# Shaping a nanobody against a glycosyltransferase-like domain

The target is a glycosyltransferase 2-like domain-containing protein, and the sequence used here may cover just one domain of it.

Target sequence: MPVISVIVPVYNVEKYLERCLDSIINQTLKNVEIICVNDGSTDNSINILKEYSSQIIIVNKENGGLSDARNKGLDYASAPYIAFVDSDDWIEETAFEEAYSAIEKYKTDFVCFGSQKVYEDGKTEI

Starting binder, a 116-residue nanobody: QVQLQESGGGLVQAGGSLRLSCVASGRISDRDIMVWFRQAPGKERKFVAAIQGDSTLYAESVKGRFTISRDNAKNTVHLQMNSLKPEDTAVYYCHSVSRDRGEAYWGKGTQVTVSS

The site on the target centres on helix residues D75 and Y76 and the following loop, A77 to P80. It also takes in the N-terminal M1, P2 and V3 and a strand carrying I57. Numbering is sequential along each chain and follows no antibody scheme.

All structures and binding outcomes here are computed, not measured. Each trial alters the best design so far, called the incumbent.

## The binding loops around target Y76 and S78

Trial 1 changes A to D at position 104, in the binder's CDR3 loop, where alanine rests against target Y76. Is predicted binding increased, decreased or unchanged?

Result: Sharply decreased. No reliable binding pose emerges. A charged carboxylate is probably costly to bury against the tyrosine ring, where a methyl group sits easily.

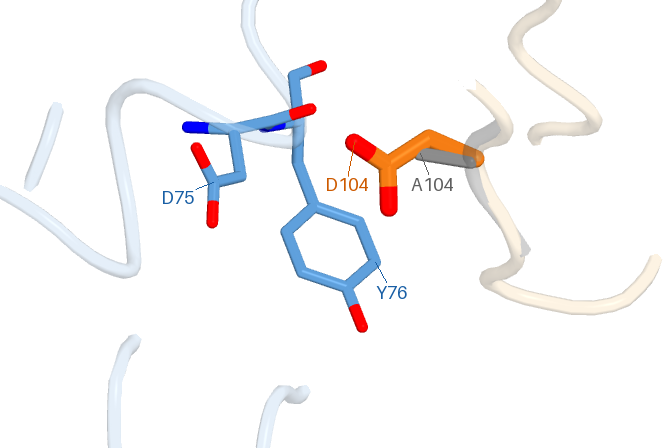
A to D at position 104, overlaid on the earlier pose, with the old side chain gray, the new one orange and target D75 and Y76 blue. In every panel, a dashed line is a polar contact in that particular model; only those that persist from model to model count as bonds in the text.

Trial 2 combines I to W at position 33, V to T at 35 and A to Q at 104. In CDR1, I33 touches target P2 and S78, and V35 touches S78, while CDR3's A104 meets target Y76. What is the predicted consequence for binding?

Result: Decline. The drop is large, and the binder cannot be placed with confidence. Added bulk or polarity could spoil these contacts, but the three effects cannot be separated.

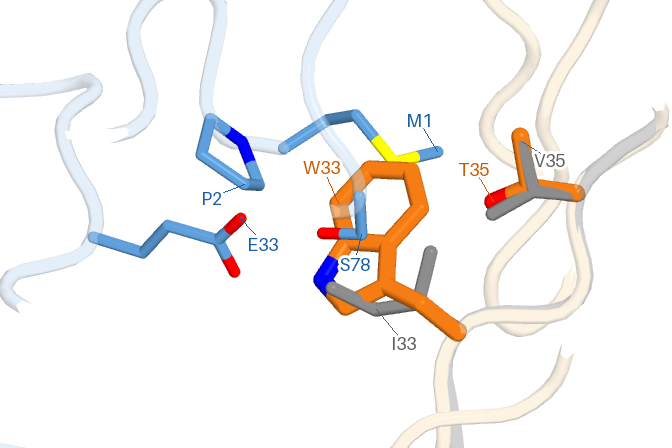
I to W at position 33 and V to T at 35, overlaid on the earlier pose beside target M1, P2, E33 and S78.

Trial 3 changes I to L at position 51 in CDR2, plus G to R at 102 and E to V at 103 in CDR3. I51 grazes target M1, G102 brushes target I57 and Y76, and E103 brushes that same tyrosine. Is this a predicted improvement over the incumbent?

Result: No, a long step backward. There is no dependable pose, which suggests that even lightly touching positions can matter.

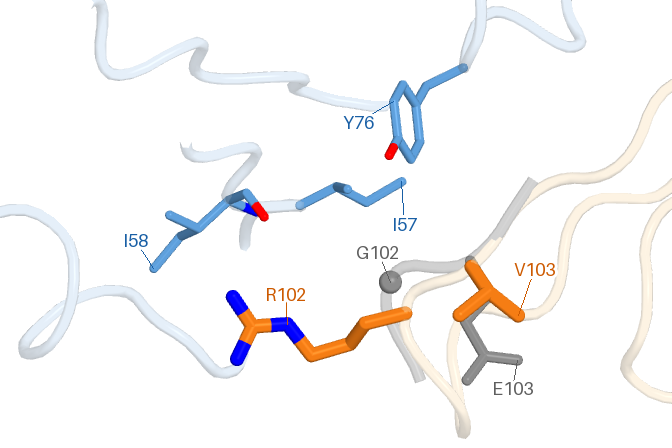
G to R at position 102 and E to V at 103, overlaid on the earlier pose beside target I57, I58 and Y76.

Trial 4 changes R to E at position 101, a CDR3 residue with no lasting target contact. Where does its predicted binding stand relative to the incumbent?

Result: Ahead, making it the new incumbent. E101 has no lasting contact either, but in the framework E60 now meets target K107 and W106 settles against target D75. The charge reversal may act indirectly, though the contacts do not show how.

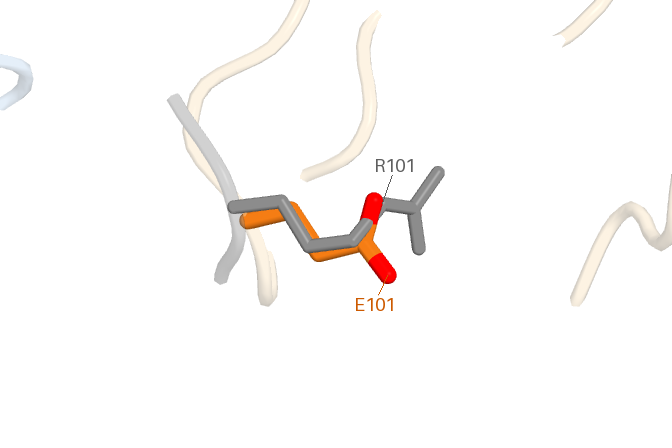
R to E at position 101, with no target residue near enough to draw.

## The target's N-terminus and the neighbouring surface

Trial 5 changes I to T at position 51, where isoleucine grazes target M1. Is this variant predicted to be the better binder?

Result: No, predicted worse. Threonine still grazes M1, but binder Q52 loses its packing there. The hydrophobic isoleucine may help hold CDR2 in position.

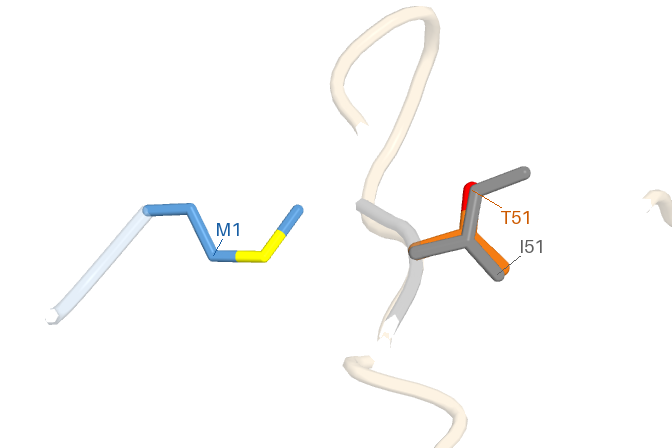
I to T at position 51, beside target M1.

Trial 6 combines I to F at position 51, T to V at 56 and A to I at 104. The first two original residues skim target M1, and the alanine lies against target Y76. What is the predicted consequence for target engagement?

Result: Probably much weaker engagement. F51 and V56 still only skim M1, while I104 reaches both target D75 and Y76. The pose shifts, and binder Q52 and W106 lose their packing on M1 and D75, respectively. Extra bulk may be displacing established contacts.

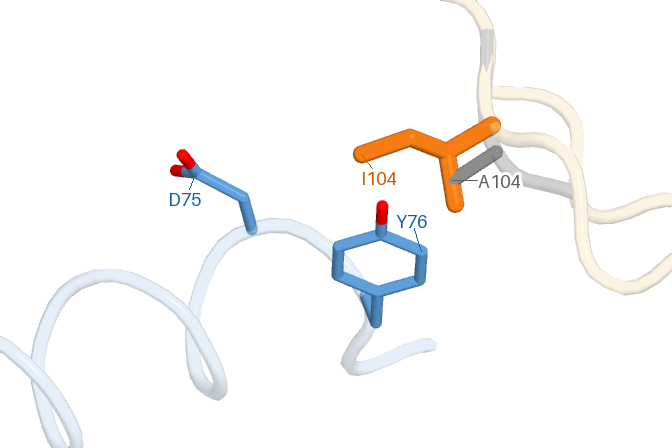
A to I at position 104, beside target D75 and Y76.

Trial 7 changes I to S at position 33, S to A at 55 and V to T at 97. I33 sits against target P2 and S78, CDR2's S55 brushes target M1, and CDR3's V97 touches target S78. Does predicted binding rise, fall or hold steady?

Result: It rises, and all three substitutions join E101 in the incumbent. T97 lies against target Y76 and hydrogen bonds to its backbone. A55 nestles against target M1, and binder Q52 gains a hydrogen bond to the M1 backbone. These gains plausibly outweigh the lighter contact made by S33 and a lost salt bridge between binder R99 and target E33, although no single substitution can take the credit.

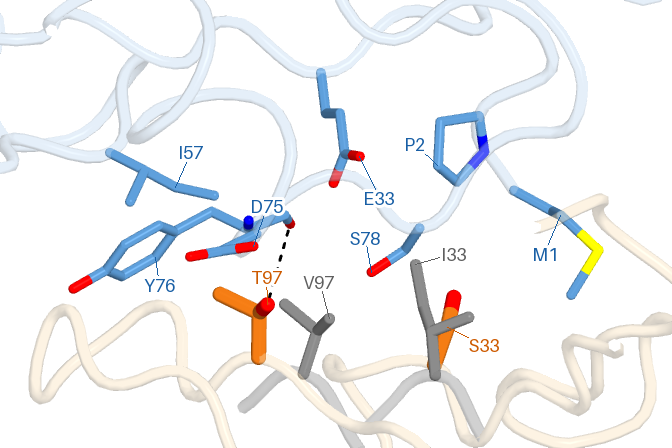
V to T at position 97 and I to S at 33, beside target M1, P2, E33, I57, D75, Y76 and S78.

Trial 8 combines A to Y at position 55, T to V at 56 and G to Y at 102. A55 rests on target M1 and T56 skims it, while G102 brushes target I57, I58 and Y76. Which word describes the predicted effect on binding?

Result: Decline. It is steep, with no trustworthy pose. Two aromatic rings may not fit where such small residues sit.

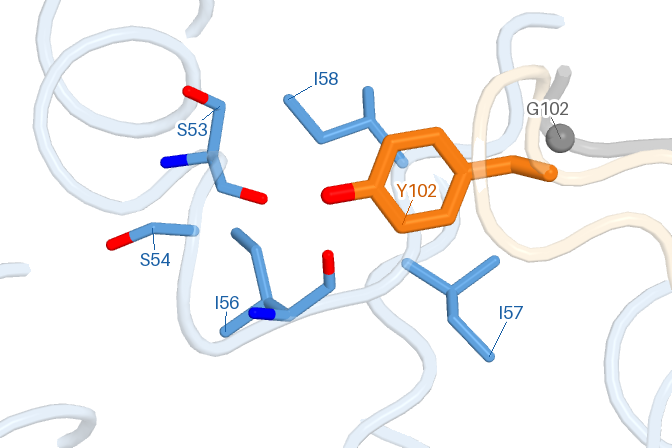
G to Y at position 102, overlaid on the earlier pose beside target S53, S54, I56, I57 and I58.

Trial 9 changes S to N at position 33, where serine lightly touches target M1, P2 and S78. Does predicted binding improve on the incumbent?

Result: No, it is a major step backward. N33 hydrogen bonds to target S78, but the pose moves and binder T97 loses its packing on target Y76. The new bond seems to come at the expense of the overall fit.

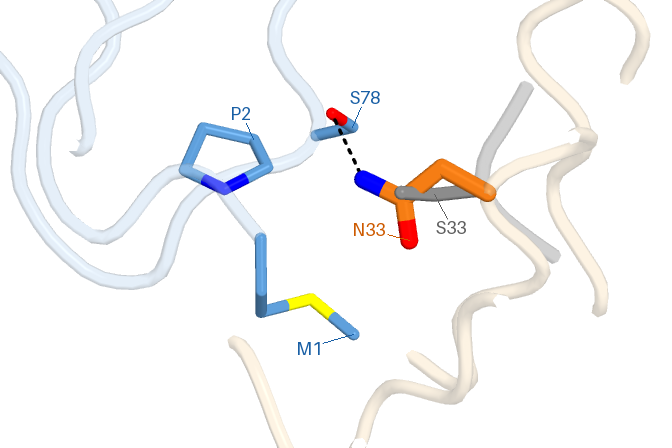
S to N at position 33, beside target M1, P2 and S78.

Trial 10 changes I to Y at position 51, at the fringe of target M1. Where does this leave predicted binding?

Result: Far behind the incumbent, without a reliable pose. Since both smaller threonine and larger tyrosine lose here, CDR2 may depend on isoleucine's shape and nonpolar character.

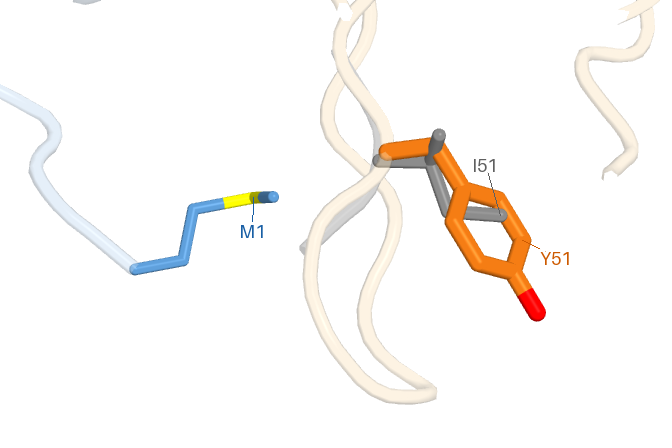
I to Y at position 51, overlaid on the earlier pose beside target M1.

Trial 11 combines Q to I at position 52, T to L at 56 and E to K at 103. Q52 lies against target M1 and hydrogen bonds to its backbone. T56 skims M1, and E103 skims target Y76. Is this predicted to bind better?

Result: No, predicted far worse, with no convincing placement. Isoleucine's side chain cannot make glutamine's hydrogen bond, though the other substitutions may also contribute.

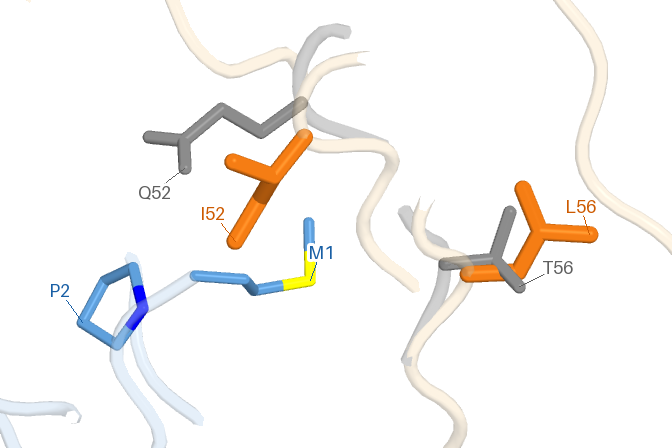
Q to I at position 52 and T to L at 56, overlaid on the earlier pose beside target M1 and P2.

## CDR3 and the end of the target helix

Trial 12 changes M to N at position 34, A to S at 55 and T to Y at 97. CDR1's M34 has no persistent target contact, A55 meets target M1, and T97 both touches and hydrogen bonds to target Y76. How is engagement expected to change?

Result: Probably much weaker, and the pose is uncertain. Tyrosine may be too long to reproduce threonine's bond, and replacing M34, which usually points into a nanobody's core, could disturb the fold.

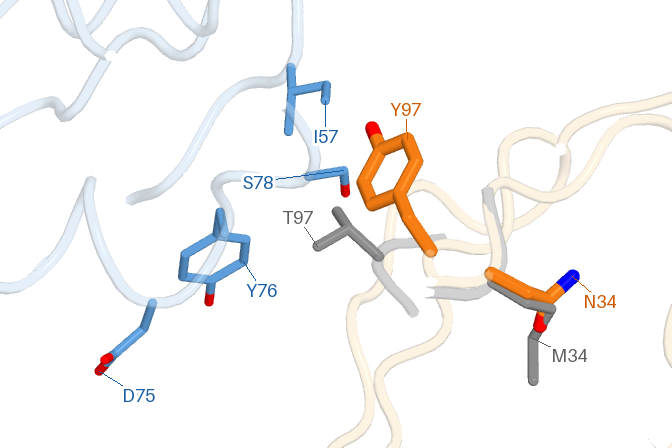
T to Y at position 97 and M to N at 34, overlaid on the earlier pose beside target I57, D75, Y76 and S78.

Trial 13 changes H to V at position 95. This CDR3 histidine leans on target Y76 and hydrogen bonds to the backbone of target A77. Is predicted binding increased, decreased or unchanged?

Result: Greatly decreased, with no dependable pose. Valine is shorter and has no polar side-chain atoms, so it likely gives up both interactions.

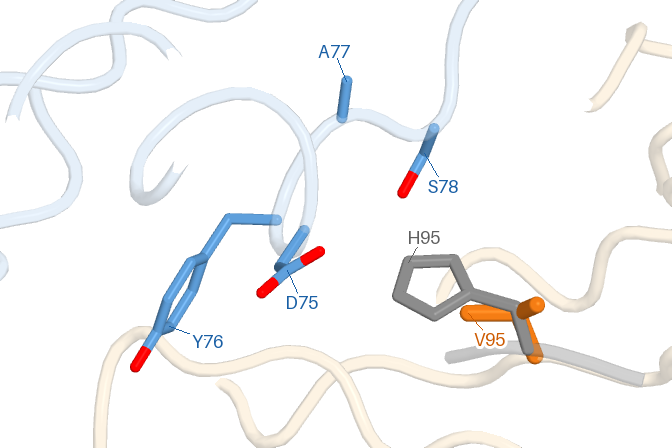
H to V at position 95, overlaid on the earlier pose beside target D75, Y76, A77 and S78.

Trial 14 changes T to N at position 97, where threonine sits against target Y76 and bonds to its backbone. What happens to predicted binding?

Result: Decline. The loss is large and leaves the pose unresolved. Asparagine can hydrogen bond too, so the position probably also needs the compact, branched shape that threonine shares with the original valine.

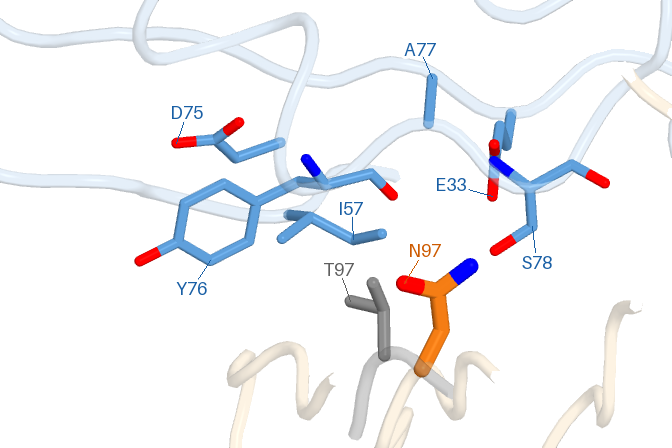
T to N at position 97, overlaid on the earlier pose beside target E33, I57, D75, Y76, A77 and S78.

Trial 15 changes G to T at position 102, where glycine just reaches target I57, I58 and Y76. Is that a predicted improvement?

Result: No, a big step backward, with no reliable placement. There may be little room for a side chain, or CDR3 may need a backbone turn that glycine makes easily.

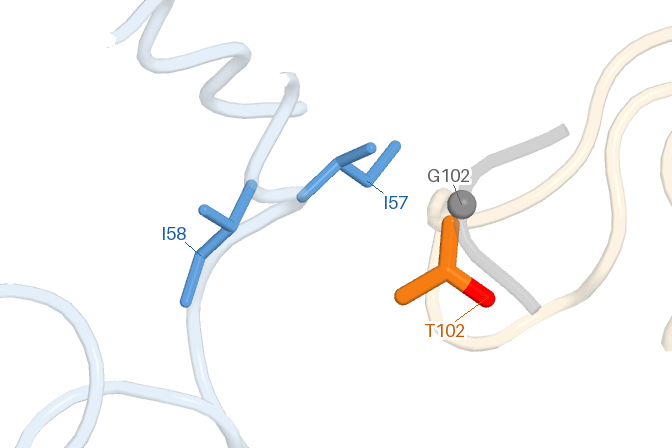
G to T at position 102, overlaid on the earlier pose beside target I57 and I58.

## The whole interface

The overall best design comes from trial 7. It carries I to S at position 33, S to A at 55, V to T at 97 and R to E at 101. It is predicted to bind far better than the start, with a confidently modelled interface.

Its sequence: QVQLQESGGGLVQAGGSLRLSCVASGRISDRDSMVWFRQAPGKERKFVAAIQGDATLYAESVKGRFTISRDNAKNTVHLQMNSLKPEDTAVYYCHSTSRDEGEAYWGKGTQVTVSS

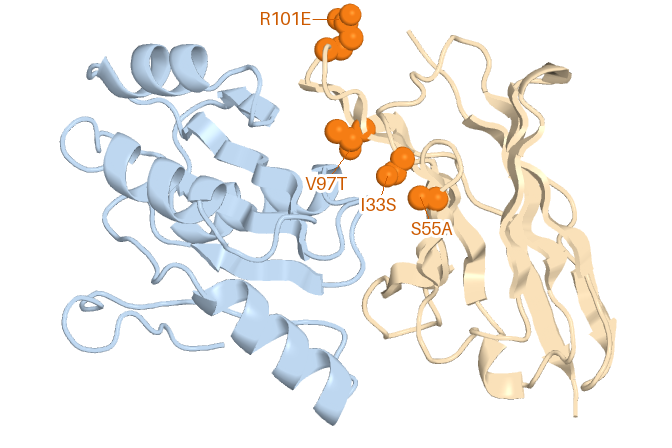
The whole final complex, with the target pale blue, the binder pale orange and side chains that differ from the start as orange spheres.

The predictions favor a binder that hydrogen bonds to this target's exposed backbone. Binder W106, T97 and H95 do so at target D75, Y76 and A77, respectively, and binder Q52 does so at target M1. Nonpolar binder side chains fill in around them: V35 on S78, F47 on A79 and P80, L57 on M1, V3 and P80, and the small A55 and A104 on M1 and Y76. Framework R45 and E60 add salt bridges to target D75 and K107.

Away from the main contacts, the predictions favor isoleucine at binder position 51, glycine at 102, glutamate over arginine at 101 and serine over asparagine at 33. They argue against aspartate at 104, valine at 95, asparagine at 97, and added bulk that gains one contact while shifting the binder off others.